The target was an inositol monophosphatase family protein from Microvirga subterranea.

Target sequence: MHHELYMAQRGKGAFLNGLPIRTSGLADIRSATVEAGWSTRLAHHPYVSLVENLKVAGANVRRAGSGTLGLAYVADGRIDAYCELHINSWDALAGLLIIEEAGGWTNNFLAKDGLRKGNPILACTPELAETLVAATGIAKEP

Starting binder sequence: FYGPGLVAEFTKTNSKGNSYRVYIIRDSDDPNLYIVDVFDDDDDDDDDDPLLAMIASKFTLPEALEIVKQIPDIFQ

The predicted pose of the binder on its target:
């Protein structure tokens, strides 16, 4: 088993096992790998619509195993985006900083009491953000 | 998917008074593996954004607990 240690400090960049990482820089949704997480706090119909809208936009959609790891994988360029209609702050906050420091784009997760109540999350390459906001309905501001 | 994967929550404080929120989360793909998720817990102003973060993945539970034990030292 190969251990993975992601770290970031604001203004200091993002690292995996001590090596600098960046998001993939991918810009074309039709080449993008997008993980979509199912929130058990929501009904299944919104998740099905999320996946359908991403596929109509042309993305290669994968089912997420873990929100925390999905965010980390955006930061190291392993996938191009992660989205979920509701995620708790303990799954999201570390990944948000690591993605930001890796040059990624994230929605404003902390708005509207995201720390306590959670929020939708969209994290991706900056180049995909406008397209993915449109496809997911997850805007920069909740 | 995200069911209840949260195993444990800790608050750690280093000798400088900096606080860190630490979570152990189950790996949804391998039931023998865990993720340690850390961010700073500084609530002395209205800055809710973390200044420091760590995700340590693909560890057994004893390994994850050892990471938690070392959290203040890692960030000093």

Binding was never measured; every structure and outcome here was a computed prediction.

The first candidate made the mutation F1W at the binder's N-terminus, where F1 had rested against target W38 and R63. Swapped into the starting design, the change did not appreciably alter predicted binding. W1 only grazed target T40 and R41, which suggested that the original contacts mattered little. The starting design remained the running best.

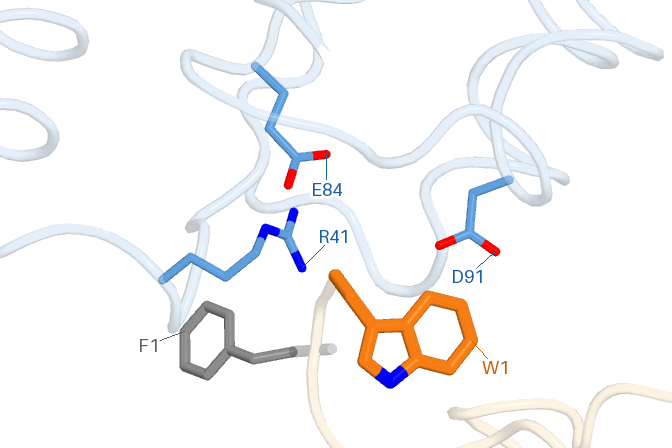
F1W near target R41, E84 and D91, with the old binder laid onto the new pose; the old side chain is gray, the new one orange and target residues blue. Each close-up shows one of several predicted models, with close polar atoms joined by dashes; some don't hold up in repeat predictions, and the text doesn't count them.

I55W changed a residue in the binder's fourth strand that paired its backbone with target Y6 and nestled among Y6, T68, A94 and I98. With this mutation, predicted affinity slipped. W55 kept the backbone bond but exchanged T68 and I98 for L69 and A72, while binder F1 lost target W38 and binder S28 lost target G65. The indole was probably too bulky to sit as isoleucine had, and it was not kept.

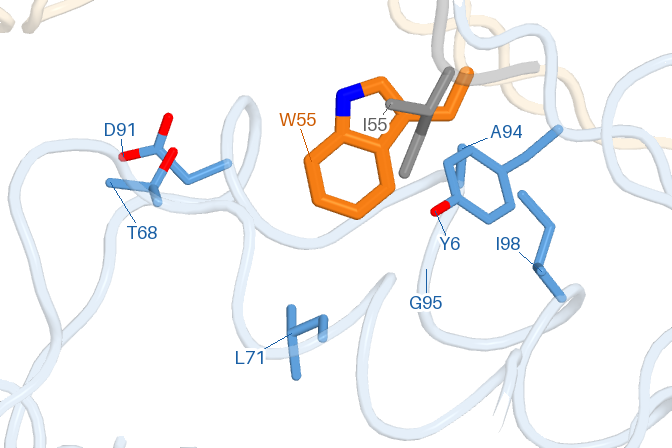
I55W among target Y6, T68, D91, A94 and I98.

A53Y lay on the same strand, where A53 made a backbone hydrogen bond with target A8 and tucked its methyl group against A94, L97 and I98. The variant showed far poorer predicted binding and was dropped. The binder could no longer be placed reliably on the target. Most likely the ring had no room, and pushing the strand away would also have strained its backbone pairing.

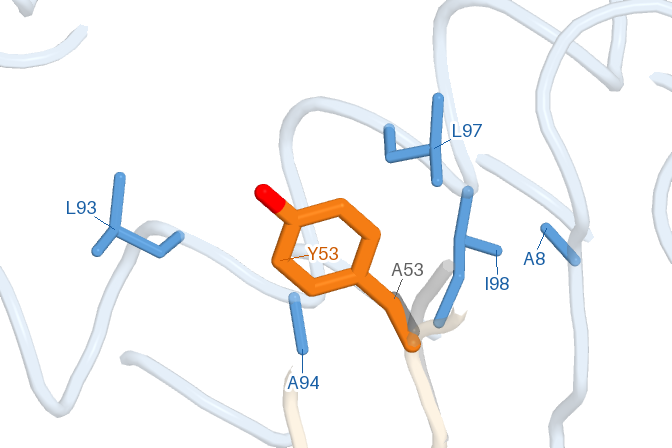
A53Y beside target A8, L93, A94, L97 and I98.

F1L put an aliphatic side chain in place of the ring that met target W38 and R63. Swapped into the running best, it left modelled binding about the same and was not adopted. L1 made no lasting contact with the target, a further sign that this terminus contributed little.

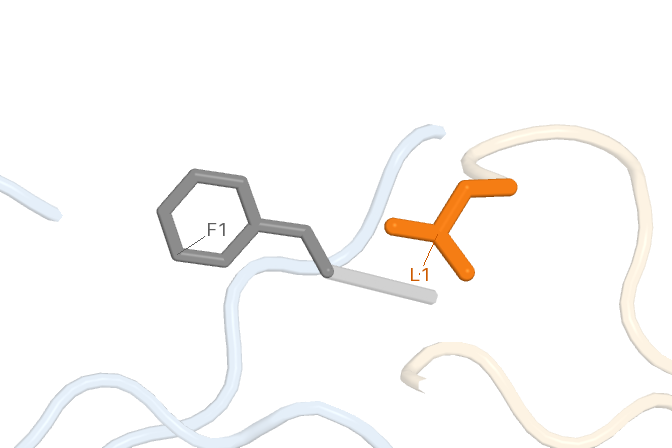
F1L, with the old binder laid onto the new pose and no target residue close enough to draw.

The next candidate combined Y23R and A53L. Y23, in the binder's second strand, had leaned on target W90, and A53 had faced target A94, L97 and I98. Predicted affinity fell steeply, and the pair was discarded. No dependable bound arrangement emerged. Leucine may have overfilled the space at 53 despite being hydrophobic, although the loss of the aromatic ring at 23 could also have contributed.

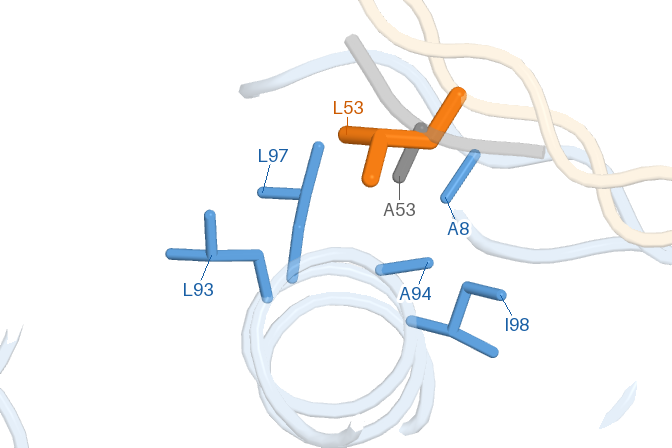
A53L beside target A8, L93, A94, L97 and I98.

L51I was paired with A53Q. Binder L51, in the loop before the fourth strand, had lain against target R10 and hydrogen-bonded with its backbone, while A53 occupied the hydrophobic site by target L97. This variant showed much poorer predicted binding and was set aside. Its position on the target was uncertain. A long polar side chain at 53 was a plausible cause, but the effect of L51I could not be separated out.

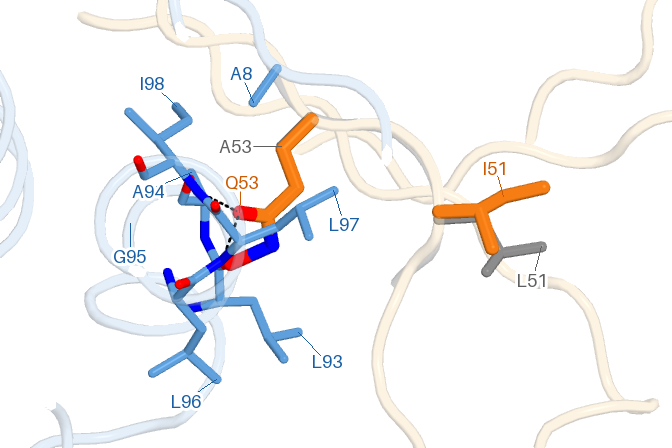
A53Q and L51I, with target A8 and L93 through I98.

A53F and I55L together changed neighbors on one face of the binder strand, both of which had touched target A94 and I98. Swapped into the running best, they severely impaired predicted binding and were not retained. The model found no convincing complex. Phenylalanine probably crowded the site as tyrosine had, so the result said little about leucine at 55.

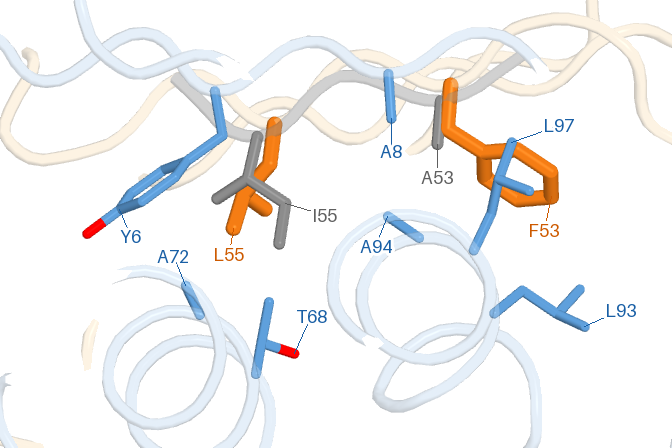
I55L and A53F, with target Y6, A8, T68, A72, A94 and L97.

E63T, in the binder's first helix, replaced a glutamate that hydrogen-bonded to target H3. With it, computed affinity slipped, and E63 stayed. T63 had no persistent target contact, although the backbone of binder K58 gained a bond to H3. Threonine was presumably too short to reach the histidine, but the lost bond may not have been the whole explanation.

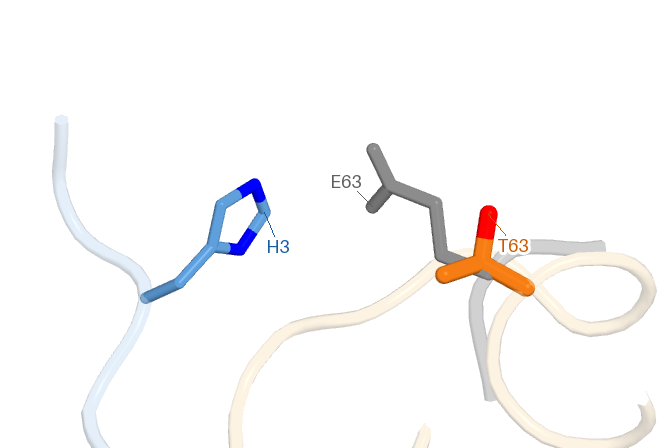
E63T near target H3.

P50Q and S57K flanked the paired stretch of the binder. The backbone of P50 had bonded to target R10, and S57 had bonded to target E4 through both backbone and side chain. The variant showed far poorer predicted binding and was dropped. Lysine might have complemented E4, yet no trustworthy placement was obtained. Either crowding at 57 or the loss of proline's rigidity could have been responsible.

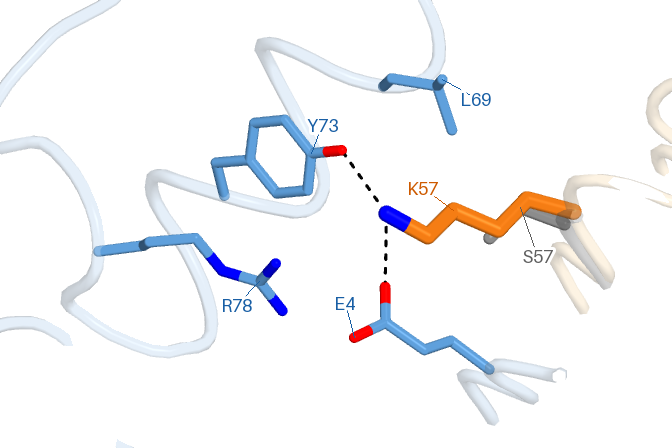
S57K with target E4, L69, Y73 and R78.

A53N placed a short amide where the methyl group had met target A94, L97 and I98. Swapped into the running best, it impaired predicted binding and was not kept. N53 preserved those contacts and the pairing with target A8, and added hydrogen bonds to the backbone of target L93 and A94. However, binder P50 lost its bond to target R10, and binder F1 left target W38. The new bonds apparently did not repay the cost of fitting a larger, polar group into a tight hydrophobic site.

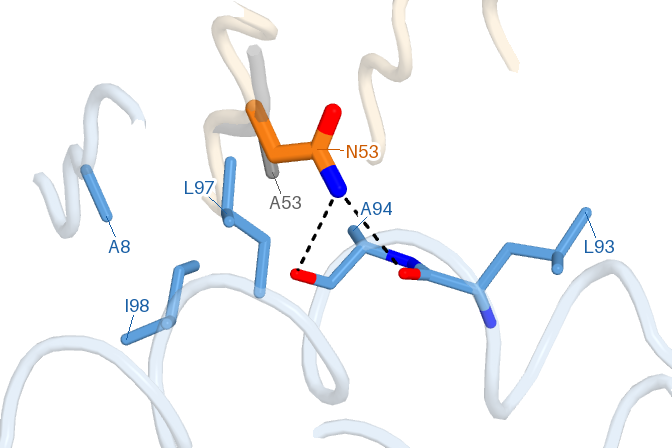
A53N beside target A8, L93, A94, L97 and I98.

F59Y added a hydroxyl to the ring in the binder's fourth strand that lay against target H3. With this mutation, predicted affinity climbed sharply, and the candidate became the running best. Y59 still rested on H3, with no new hydrogen bond to the target, so the contacts did not explain the gain. A more polar ring may simply have suited this edge of the interface.

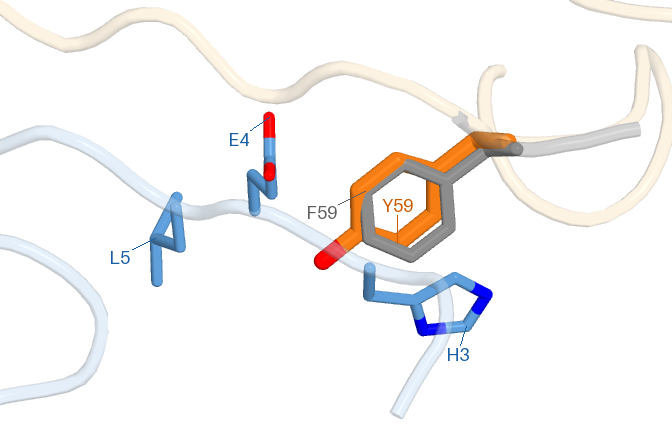
F59Y beside target H3, E4 and L5.

S57D and I74Y were then made on the F59Y background. S57 had hydrogen-bonded to target E4, and I74, near the binder's C-terminus, had only brushed target M7. The variant showed much poorer predicted binding and was not carried forward. D57 kept the backbone pairing and reached target L69, but brought its negative charge close to E4. Y74 settled against target L5 and M7, while binder S28 loosened from target G65. Charge repulsion was a likely cause, though neither mutation was tested alone.

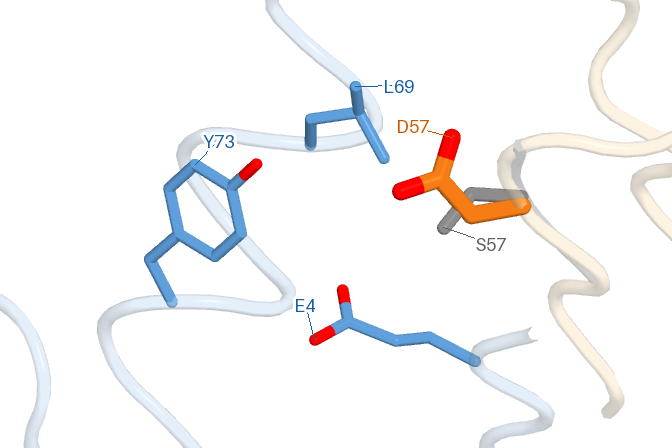
S57D with target E4, L69 and Y73.

D49L was combined with K58G. Binder loop residue D49 had made only glancing contact with target R10 and L110, and K58, in the fourth strand, had lain against target H2. Swapped into the running best, the pair boosted predicted binding, and both mutations joined F59Y in the new running best.

L49 lay against target L96 and E100 and bonded to R10 through its backbone, and binder P50 gained contact with target L97. The backbone of G58 bonded to target H3, while the S57 side-chain bond to target E4 and the E63 bond to H3 disappeared. Leucine plausibly suited the target's helix surface better than aspartate, especially beside acidic E100, and glycine may have let the strand adjust. The credit could not be divided between them.

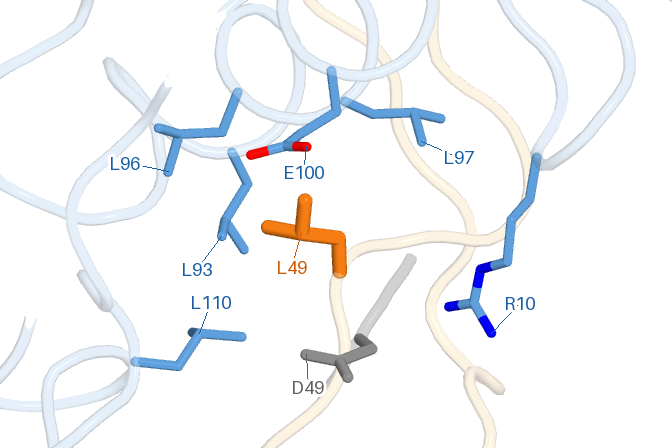
D49L with target R10, L93, L96, L97, E100 and L110.

D37L, in the binder's third strand, replaced an aspartate that skimmed target T68, W90, D91 and A94. Modelled affinity was essentially preserved, and the mutation was not taken up. L37 met target L93 and A94, binder F1 reached target L93 and L115, and binder P4 reached target W90. In exchange, binder L6 and Y23 left W90, and S28 lost its bond to target G65. The gains and losses seemed to cancel.

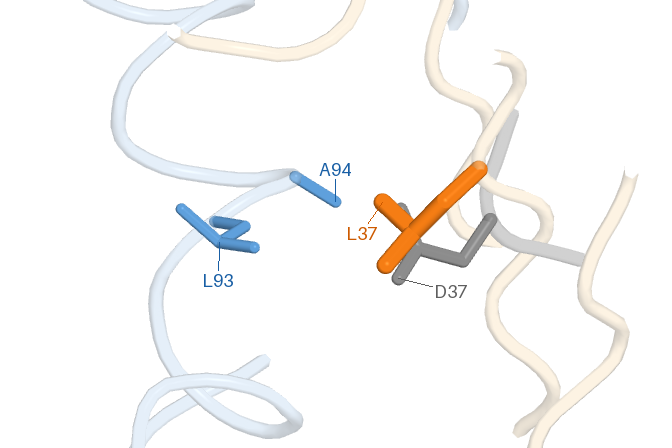
D37L beside target L93 and A94, with the old binder laid onto the new pose.

Y23I and D48E followed. Binder Y23 had rested on target W90, and loop residue D48 had sat at the fringe of target R10 and L110. The variant showed roughly unchanged predicted binding, so the running best stood. I23 still met W90, and E48 remained peripheral. Binder E63 regained its bond to target H3, while binder L6 left W90 and the backbone bonds from P50 to target R10 and G58 to H3 were lost. An aromatic ring at 23 appeared dispensable, at least in this pairing.

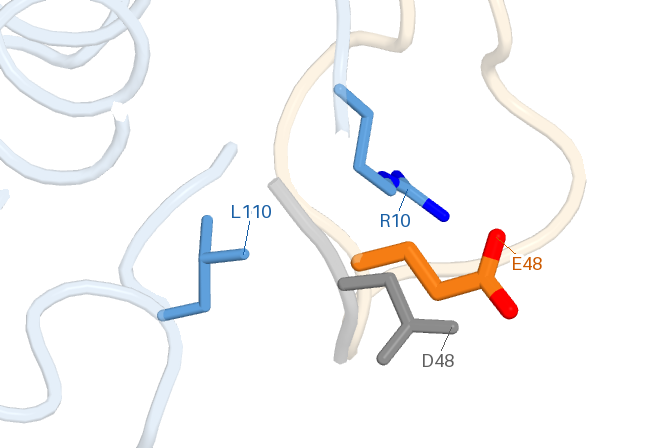
D48E near target R10 and L110.

I35S changed a residue in the binder's third strand that sat against target L69. Swapped into the running best, it impaired predicted binding and was discarded. S35 only grazed target T68, and binder G58 lost its bond to target H3. Binder I25 gained contact with target D91, and binder D37 bonded to T68, but these apparently could not replace the hydrophobic cover over L69.

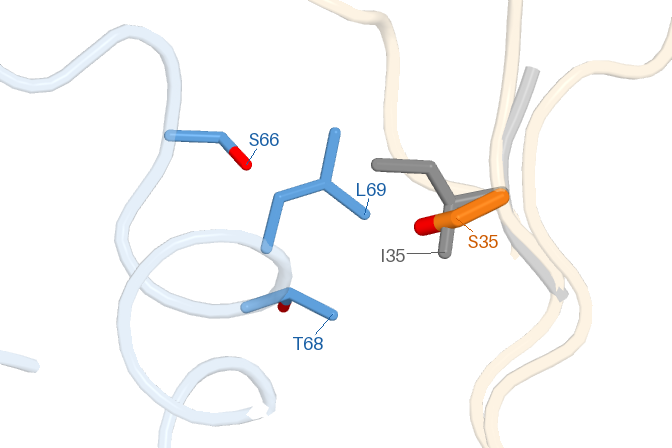
I35S with target S66, T68 and L69.

P50L replaced the loop proline, which in the running best touched target L93 and L97 and bonded to R10 through its backbone. Predicted affinity held about level, and the mutation was not adopted. L50 kept all those interactions, suggesting that either nonpolar residue could serve, but the binder shifted. Binder D27 bonded to target T68 while nearing the like charge of target D91, and binder L33 also met T68. Binder L6 and Y23 left target W90, and S28 lost its bond to target G65.

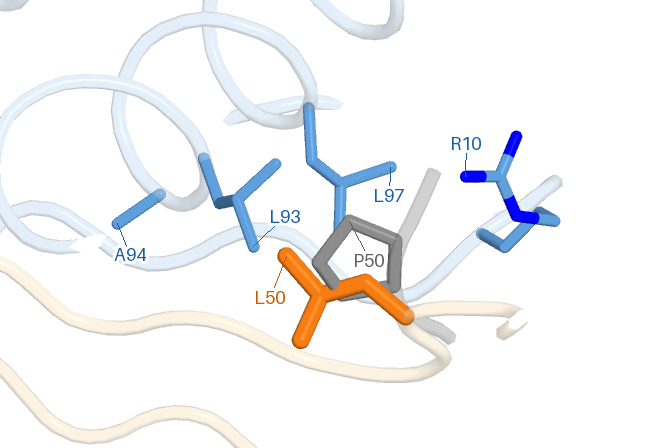
P50L with target R10, L93, A94 and L97.

The best design overall carried D49L, K58G and F59Y. It had a confidently modelled interface and far better predicted binding than the start.

Final binder sequence: FYGPGLVAEFTKTNSKGNSYRVYIIRDSDDPNLYIVDVFDDDDDDDDDLPLLAMIASGYTLPEALEIVKQIPDIFQ

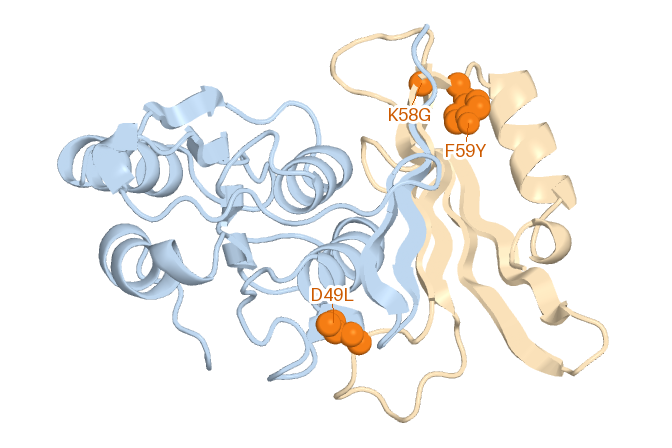
The final complex, with the target pale blue, the binder pale orange and side chains that differ from the start as orange spheres.

The predictions favored a binder that laid a strand alongside the target's own, with binder L51, A53, I55 and S57 pairing backbones with target R10, A8, Y6 and E4. Position 53 was best left as alanine against target A94, L97 and I98, since every larger residue tried there, alone or in a pair, lowered predicted binding. Isoleucine suited 55 better than tryptophan. Small, neutral serine was the safer choice at 57, where both charged replacements fared badly, though each came with a second mutation.

Around that strand, the predictions favored tyrosine at 59 against target H3, leucine at 49 against target L96 together with glycine at 58, and a hydrophobic side chain at 35 over target L69. Nonpolar residues served at 50 beside target L93 and L97, and tyrosine or isoleucine at 23 on target W90. Glutamate was preferred to threonine at 63, although its bond to H3 was not essential, and the mutations tried at 1 and 37 made little difference. The main things to avoid were bulk at 53 and 55, a small polar residue at 35 and, probably, a negative charge beside target E4.